# Mutating a minibinder against a Cupriavidus universal stress protein

Target, a universal stress protein from Cupriavidus: MFKTILVAIDGSRSAERALDQAIDIARAMQSRIEVLHITVDPDFLFDTSVLAPMEIRNRMIERGKKVLNVADERLRAAGVTHRATLLEESATPGQVPSVICMHADATNADLIVMGTHGLRGIRRLVLGSAAEGVIRQTAKPVLLVKSELPE

Starting binder, 73 residues: DFLISEDYVVIAMPLDRDGSRYLLAVVDPERGQLWVSEDGDRDIDNFPVSPITRAEFLDFLADLDRRWRALAQ

In silico complex, binder last:
Amino acid sequence: MFKTILVAIDGSRSAERALDQAIDIARAMQSRIEVLHITVDPDFLFDTSVLAPMEIRNRMIERGKKVLNVADERLRAAGVTHRATLLEESATPGQVPSVICMHADATNADLIVMGTHGLRGIRRLVLGSAAEGVIRQTAKPVLLVKSELPE
Amino acid sequence: DFLISEDYVVIAMPLDRDGSRYLLAVVDPERGQLWVSEDGDRDIDNFPVSPITRAEFLDFLADLDRRWRALAQ
Repeated sequence: MFKTILVAIDGSRSAERALDQAIDIARAMQSRIEVLHITVDPDFLFDTSVLAPMEIRNRMIERGKKVLNVADERLRAAGVTHRATLLEESATPGQVPSVICMHADATNADLIVMGTHGLRGIRRLVLGSAAEGVIRQTAKPVLLVKSELPE
Repeated sequence: DFLISEDYVVIAMPLDRDGSRYLLAVVDPERGQLWVSEDGDRDIDNFPVSPITRAEFLDFLADLDRRWRALAQ
């Protein structure tokens, strides 16, 4: 029985569907949910020699707070015991898997849930670099949710 | 190239302590279908498709939890 489910969210539709699946599982198994948002720097959008766009970083933190507030409201409405964490210290995209795995260990998560970007219609599954990194690095079960449907 | 609907769930779970073997399962809830590979093979044409209901999916997850806890001892 999964006791603690870590859900990593980024505001994407796939992450919203991942939270839906985590809520369904948590209600069926009486699990608690740890919700995590990681602030990620978009490496290739900035000149790496001199960086002052704290305004861009602050905007990403504020977006992360909004993402977590929506998740918190949904989890409260579903009656699921939970805790939300915003990691304001920026990560590069390559660091995201390690941060997720470290948080899963710190919270004693039994299941990691996240959204993913698969390519529709391929014969071989492509899971996205964050998901691949998490799967290769963790000893915990990983549940990935993909949604391409518009709302 | 065939056929995962636009919404699906992928589950990855280690099958041994060093993570050299792992289970990969894909659930397509729109088609009520399950694919499972116990060696991490991602070519879904290599594995038979099984029908699955939502109740069976939850039972599958409970079985994975039991297997994982046995490995984590």

Every structure and binding outcome here is a computed prediction, with no experimental measurement behind it.

## Round 1

What would you expect from mutating the binder's valine 10 to isoleucine and tryptophan 68 to tyrosine? Expect stronger binding, probably.

In the first strand, Ile10 keeps valine's packing on target Leu127 and Leu144. In the helix, Tyr68 still rests on target Lys140 and Pro141, but leaves Asp110 and hydrogen bonds to Lys140 instead of the Ala139 backbone. Either mutation could be responsible. Both enter the baseline, the best design so far, on which each round builds.

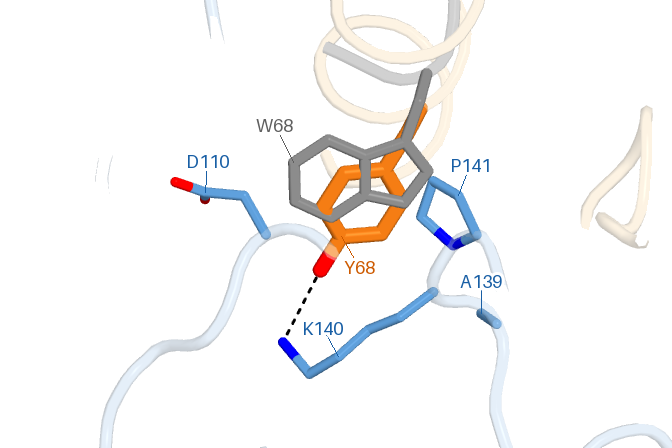
Tryptophan 68 to tyrosine, with the old side chain gray, the new one orange, and target Asp110, Ala139, Lys140 and Pro141 blue. These views use one predicted model apiece and draw its polar contacts as dashes; the text follows the consensus of the predictions, so the two can differ.

## Round 2

Does mutating arginine 42 to isoleucine compromise recognition of the target? Yes, predicted recognition suffers.

This loop arginine forms a salt bridge with target Glu132 and a backbone hydrogen bond with Leu125. Isoleucine loses both, and the binder's Ile44 loses its backbone bond to target Arg123. A branched, nonpolar side chain may unsettle the loop. Arg42 stays.

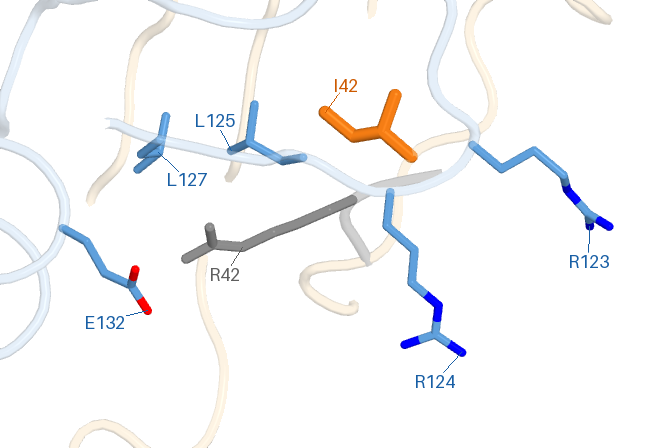
Arginine 42 to isoleucine, near target Arg123, Leu125 and Glu132.

## Round 3

Is the aspartate 65 to histidine variant going to bind worse? No, it is predicted to bind better.

On the helix, Asp65 sits close to another negative charge, target Asp110. Histidine hydrogen bonds to that residue while keeping the contacts with target Met1 and Phe2. Replacing repulsion with a bond plausibly outweighs losing the salt bridge from binder Arg69 to Asp110. His65 joins the baseline.

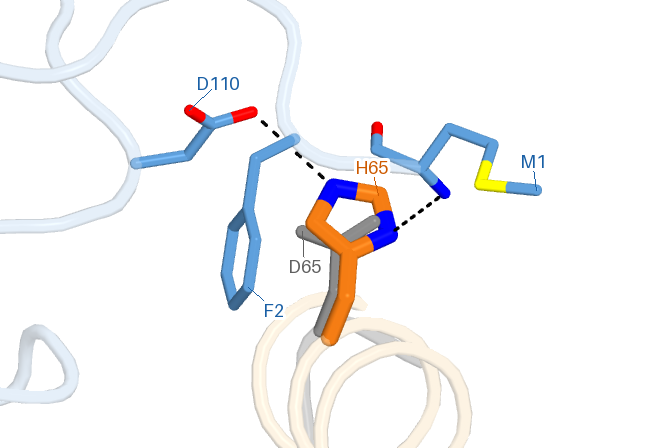
Aspartate 65 to histidine, beside target Met1, Phe2 and Asp110.

## Round 4

Does mutating methionine 13 to valine and arginine 42 to methionine lose or gain affinity? It loses a great deal of predicted affinity.

In the baseline, strand residue Met13 lies against target Pro141, and Arg42 reaches target Glu132. The variant cannot be placed reliably on the target, so its contacts are unknown and neither mutation can be singled out. Both are dropped.

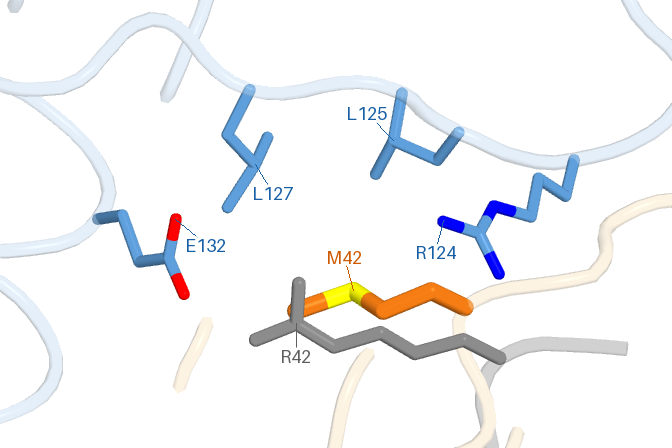
Arginine 42 to methionine, with target Arg124, Leu125, Leu127 and Glu132.

## Round 5

Is binding preserved on mutating leucine 3 to threonine and aspartate 7 to arginine? Yes, predicted binding is essentially preserved.

Neither loop residue at position 3 holds a lasting contact. In the strand, Arg7 gives up a salt bridge with target Arg17 and a hydrogen bond to Ser147, and puts two positive charges together. The contacts do not explain why this costs so little. The baseline stands.

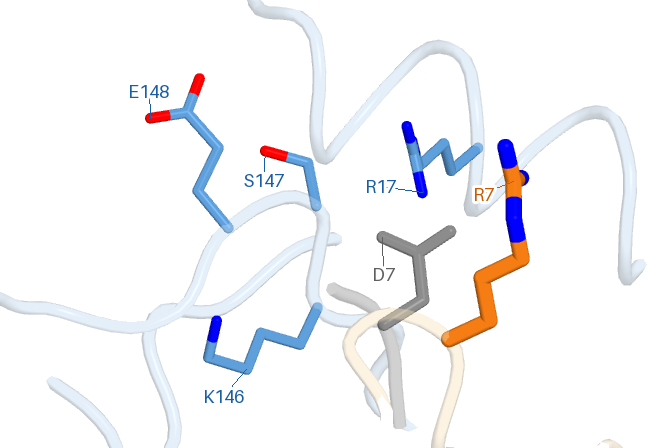
Aspartate 7 to arginine, near target Arg17 and Ser147.

## Round 6

What would you expect from mutating isoleucine 11 to phenylalanine? Expect weaker binding, likely.

Both side chains pack from the strand onto target Leu143, but the binder's helix contacts shift. Leu61 gains target Met29, while Arg54 loses target Asp24 and Leu58 loses target Ala28. The bulkier ring may nudge the helix out of place. Ile11 stays.

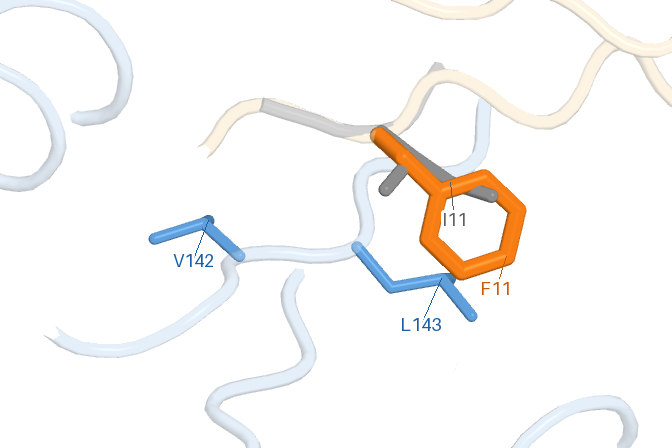
Isoleucine 11 to phenylalanine, beside target Val142 and Leu143.

## Round 7

Does mutating isoleucine 44 to proline and histidine 65 to aspartate compromise recognition? Yes, severely, according to the prediction.

Loop residue Ile44 packs on target Leu125 and forms a backbone hydrogen bond with Arg123. Proline, which has no backbone NH, keeps neither contact. Asp65 forfeits histidine's bond to target Asp110, although binder Arg69 recovers its salt bridge there. Both mutations may contribute, and neither is kept.

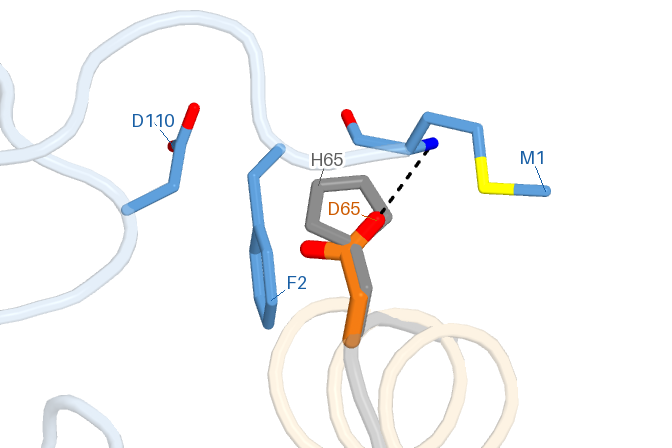
Histidine 65 to aspartate, with target Met1, Phe2 and Asp110.

## Round 8

Is the variant with serine 5 to aspartate and tyrosine 68 to leucine going to bind worse? Yes, it is predicted to bind far worse.

Loop residue Ser5 only grazes target Glu148, whereas Tyr68 spans target Asp110 and Ala139 through Pro141. No trustworthy complex emerges for the variant. Losing the ring and hydroxyl is the likelier cause, though a new negative charge near Glu148 could also matter. Both are discarded.

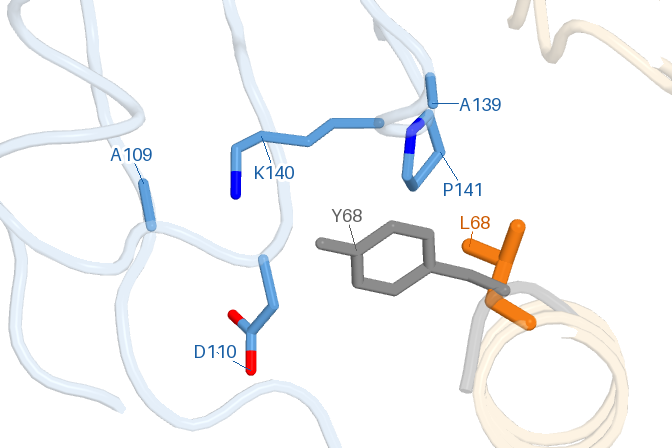
Tyrosine 68 to leucine, near target Asp110, Ala139, Lys140 and Pro141.

## Round 9

Does mutating glutamate 6 to aspartate and tyrosine 22 to methionine lose or gain affinity? It gains predicted affinity.

Loop position 6 trades a backbone bond with target Glu148 for a salt bridge with Arg17. In the second strand, Met22 keeps tyrosine's packing on target Ile135 without its hydrogen bond. The new charge pair may help, but the mutations are not tested apart. Both carry forward.

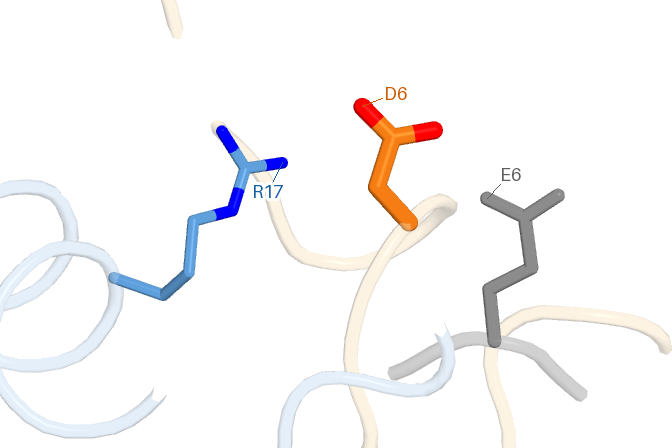
Glutamate 6 to aspartate near target Arg17, with the old binder overlaid on the new pose.

## Round 10

Is binding preserved on mutating phenylalanine 57 to tyrosine? Yes, the prediction is about the same.

On the helix, Phe57 only brushes target Gln21 and Leu143. Tyrosine's hydroxyl adds a hydrogen bond to Gln21, perhaps merely replacing one with water, while binder Asp45 stops packing on target Arg123. Phe57 stays.

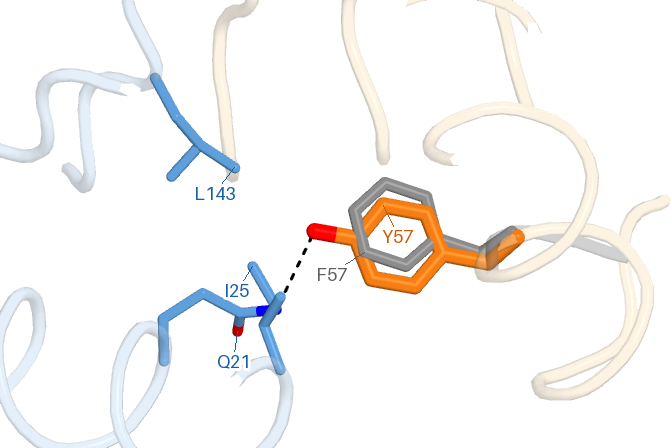
Phenylalanine 57 to tyrosine, beside target Gln21, Ile25 and Leu143.

## Round 11

What would you expect from mutating leucine 64 to valine and alanine 70 to glutamate? Expect roughly unchanged binding.

Neither original helix residue contacts the target consistently, nor does Glu70. Val64 gains packing on target Pro141, possibly offset by binder Ile10 losing target Leu125. Neither mutation is adopted.

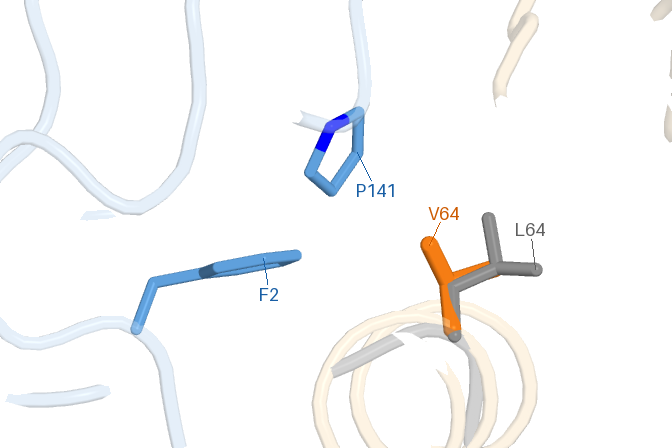
Leucine 64 to valine, near target Phe2 and Pro141.

## Round 12

Does mutating leucine 58 to phenylalanine compromise recognition? No, predicted recognition is unaffected.

This helix leucine packs on target Ala28, and phenylalanine also reaches Asp24 and Ile25. The site seems to have room for a ring without rewarding the extra contact. Leu58 stays.

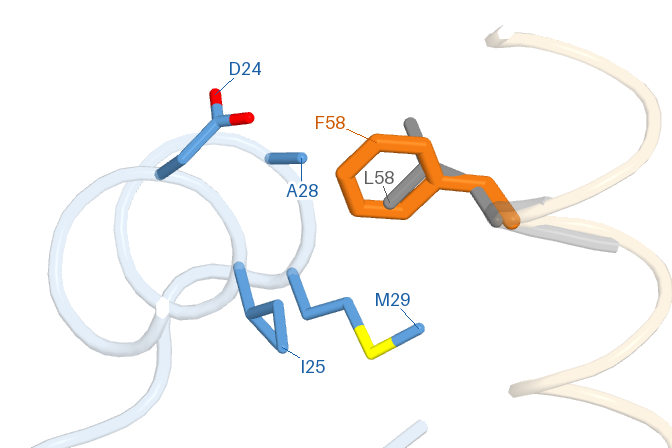
Leucine 58 to phenylalanine, against target Asp24, Ile25 and Ala28.

## Round 13

Is the proline 29 to leucine variant going to bind worse? No, it is predicted to bind better.

Neither residue at this loop position has a stable target contact, so the effect is presumably indirect, perhaps through a freer backbone. Binder Tyr8 gains contacts with target Leu119 and Lys146, and binder Val9 with target Gln21. Meanwhile, binder Asp7 loses some packing and Arg54 loses its salt bridge to target Asp24. Leu29 enters the baseline.

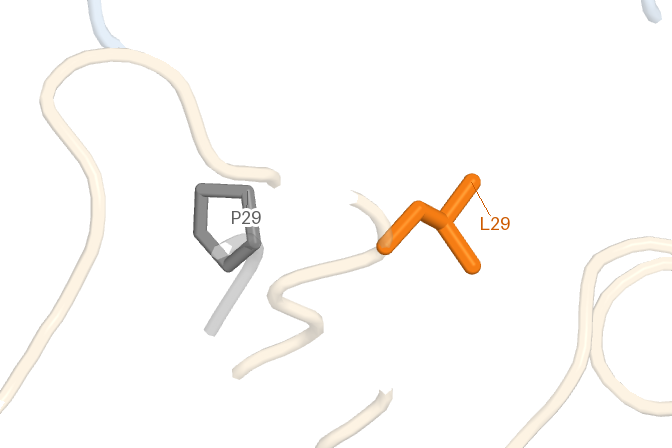
Proline 29 to leucine, with no target residue close enough to draw.

## Round 14

Does mutating isoleucine 4 to methionine lose or gain affinity? The prediction shows neither gain nor loss.

This loop position engages the target steadily with neither side chain, which probably makes a nonpolar swap harmless. Ile4 stays.

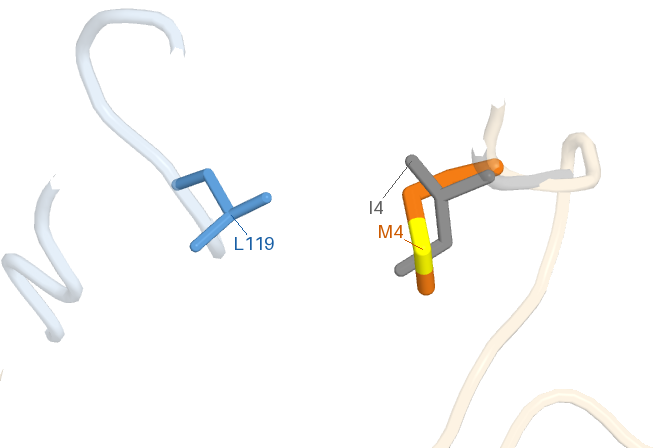
Isoleucine 4 to methionine, near target Leu119.

## Round 15

Is binding preserved on mutating aspartate 6 to glutamate and histidine 65 to aspartate? No, predicted binding is reduced.

Asp6 now only skims the target, and Glu6 adds a backbone bond to target Lys146, though binder Tyr8 loses its own. Asp65 gives up the hydrogen bonds to target Met1 and Asp110 and restores the charge repulsion. Round 3 makes it the likelier culprit. Both are dropped.

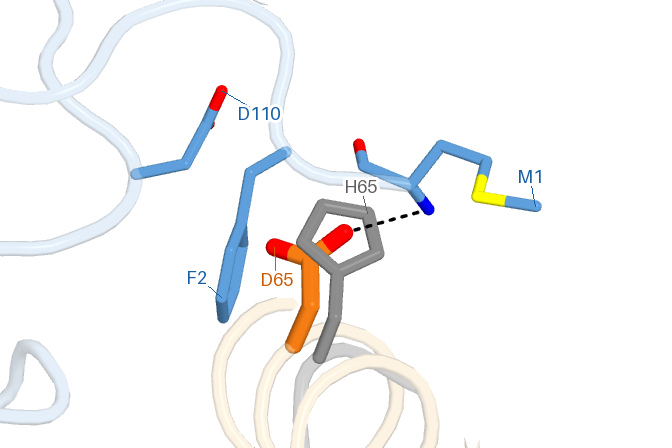
Histidine 65 to aspartate, beside target Met1, Phe2 and Asp110.

## Round 16

What would you expect from mutating arginine 42 to asparagine and aspartate 45 to glutamate? Expect about the same binding.

In the loop, Glu45 preserves aspartate's salt bridge with target Arg123. Asn42 loses the Glu132 salt bridge and the bonds to Leu125, so these target contacts appear dispensable here. Position 42 may simply suit polar residues better than isoleucine or methionine, unless Glu45 compensates. The baseline stands.

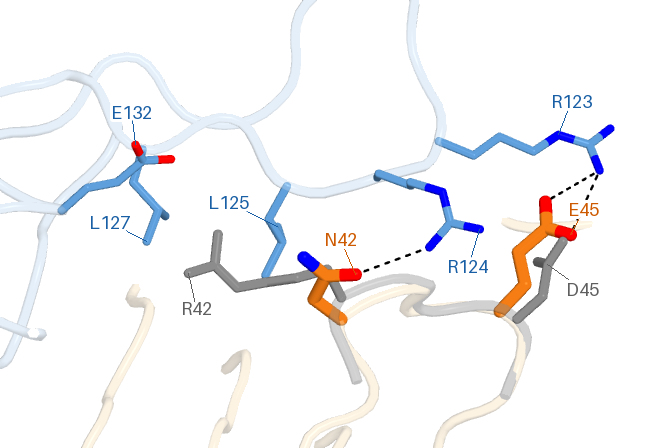
Arginine 42 to asparagine and aspartate 45 to glutamate, with target Arg123, Leu125 and Glu132.

## Round 17

Does mutating alanine 12 to methionine compromise recognition? No, the prediction hardly changes.

Both strand residues pack on target Ile135 and share a backbone bond with Val142, which may matter more than side-chain size. Binder Leu64 gains a contact while Arg42 and Ile44 lose some. Ala12 stays.

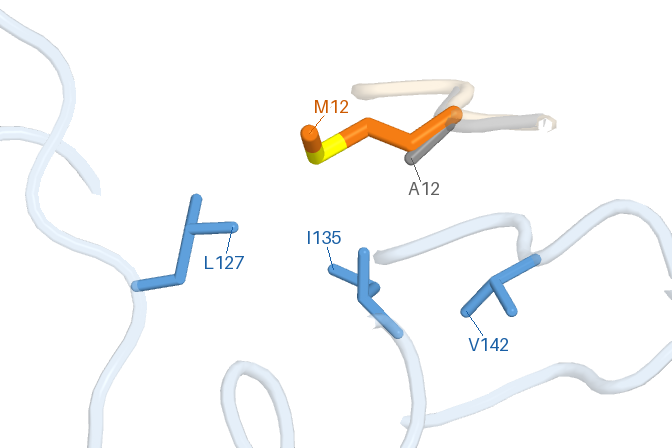
Alanine 12 to methionine, beside target Leu127, Ile135 and Val142.

## Round 18

Is the variant with aspartate 6 to glutamate and aspartate 7 to asparagine going to bind worse? No, it is predicted to bind about equally.

Position 6 makes only glancing contact either way. Asn7 replaces the salt bridge to target Arg17 with a hydrogen bond, again suggesting that a negative charge at position 7 is optional. Neither mutation is kept.

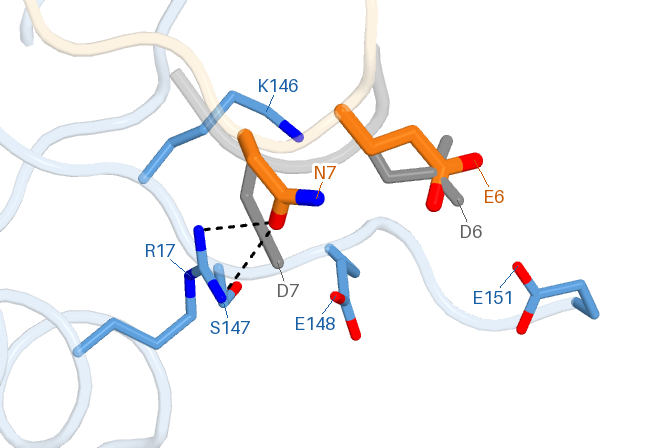
Aspartate 6 to glutamate and aspartate 7 to asparagine, near target Arg17, Lys146 and Glu148.

## What the target wants from a binder

The best design comes from round 13 and carries Asp6, Ile10, Met22, Leu29, His65 and Tyr68. It is predicted to bind far better than the starting binder, with a confidently modelled interface.

Final binder: DFLISDDYVIIAMPLDRDGSRMLLAVVDLERGQLWVSEDGDRDIDNFPVSPITRAEFLDFLADLHRRYRALAQ

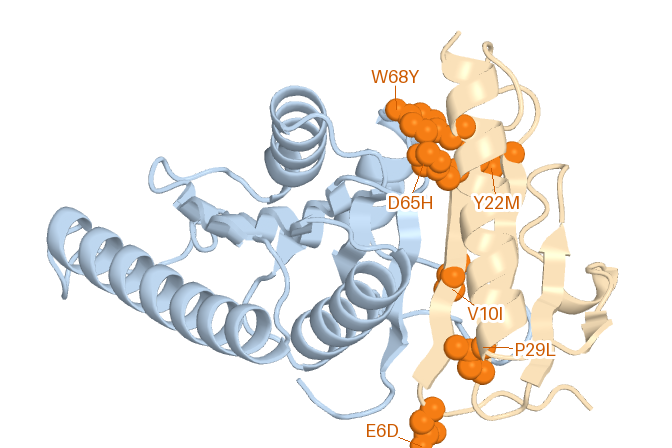
The whole final complex, with the target pale blue, the binder pale orange and the side chains that differ from the start as orange spheres.

The predictions favor a binder strand whose backbone, at Tyr8, Ile10 and Ala12, pairs with target Lys146, Leu144 and Val142. Nonpolar side chains at binder positions 9 through 14 and 22 cover the surrounding hydrophobic surface. Position 11 prefers isoleucine to phenylalanine, while position 12 tolerates methionine.

On the binder's helix, they favor histidine at 65, hydrogen bonding to target Asp110, and an aromatic residue at 68 against target Lys140 and Pro141. Leu58 and Leu61 supply further nonpolar packing. In the loops, they favor a polar residue at 42, isoleucine at 44, an acidic residue at 45 facing target Arg123, and leucine over proline at 29.

The predictions argue against aspartate at 65 and isoleucine at 42. Valine at 13, methionine at 42, proline at 44, aspartate at 5 and leucine at 68 are also suspect, though each is tested only alongside another mutation. Extra contacts at 57, 58 or 64 bring no predicted gain.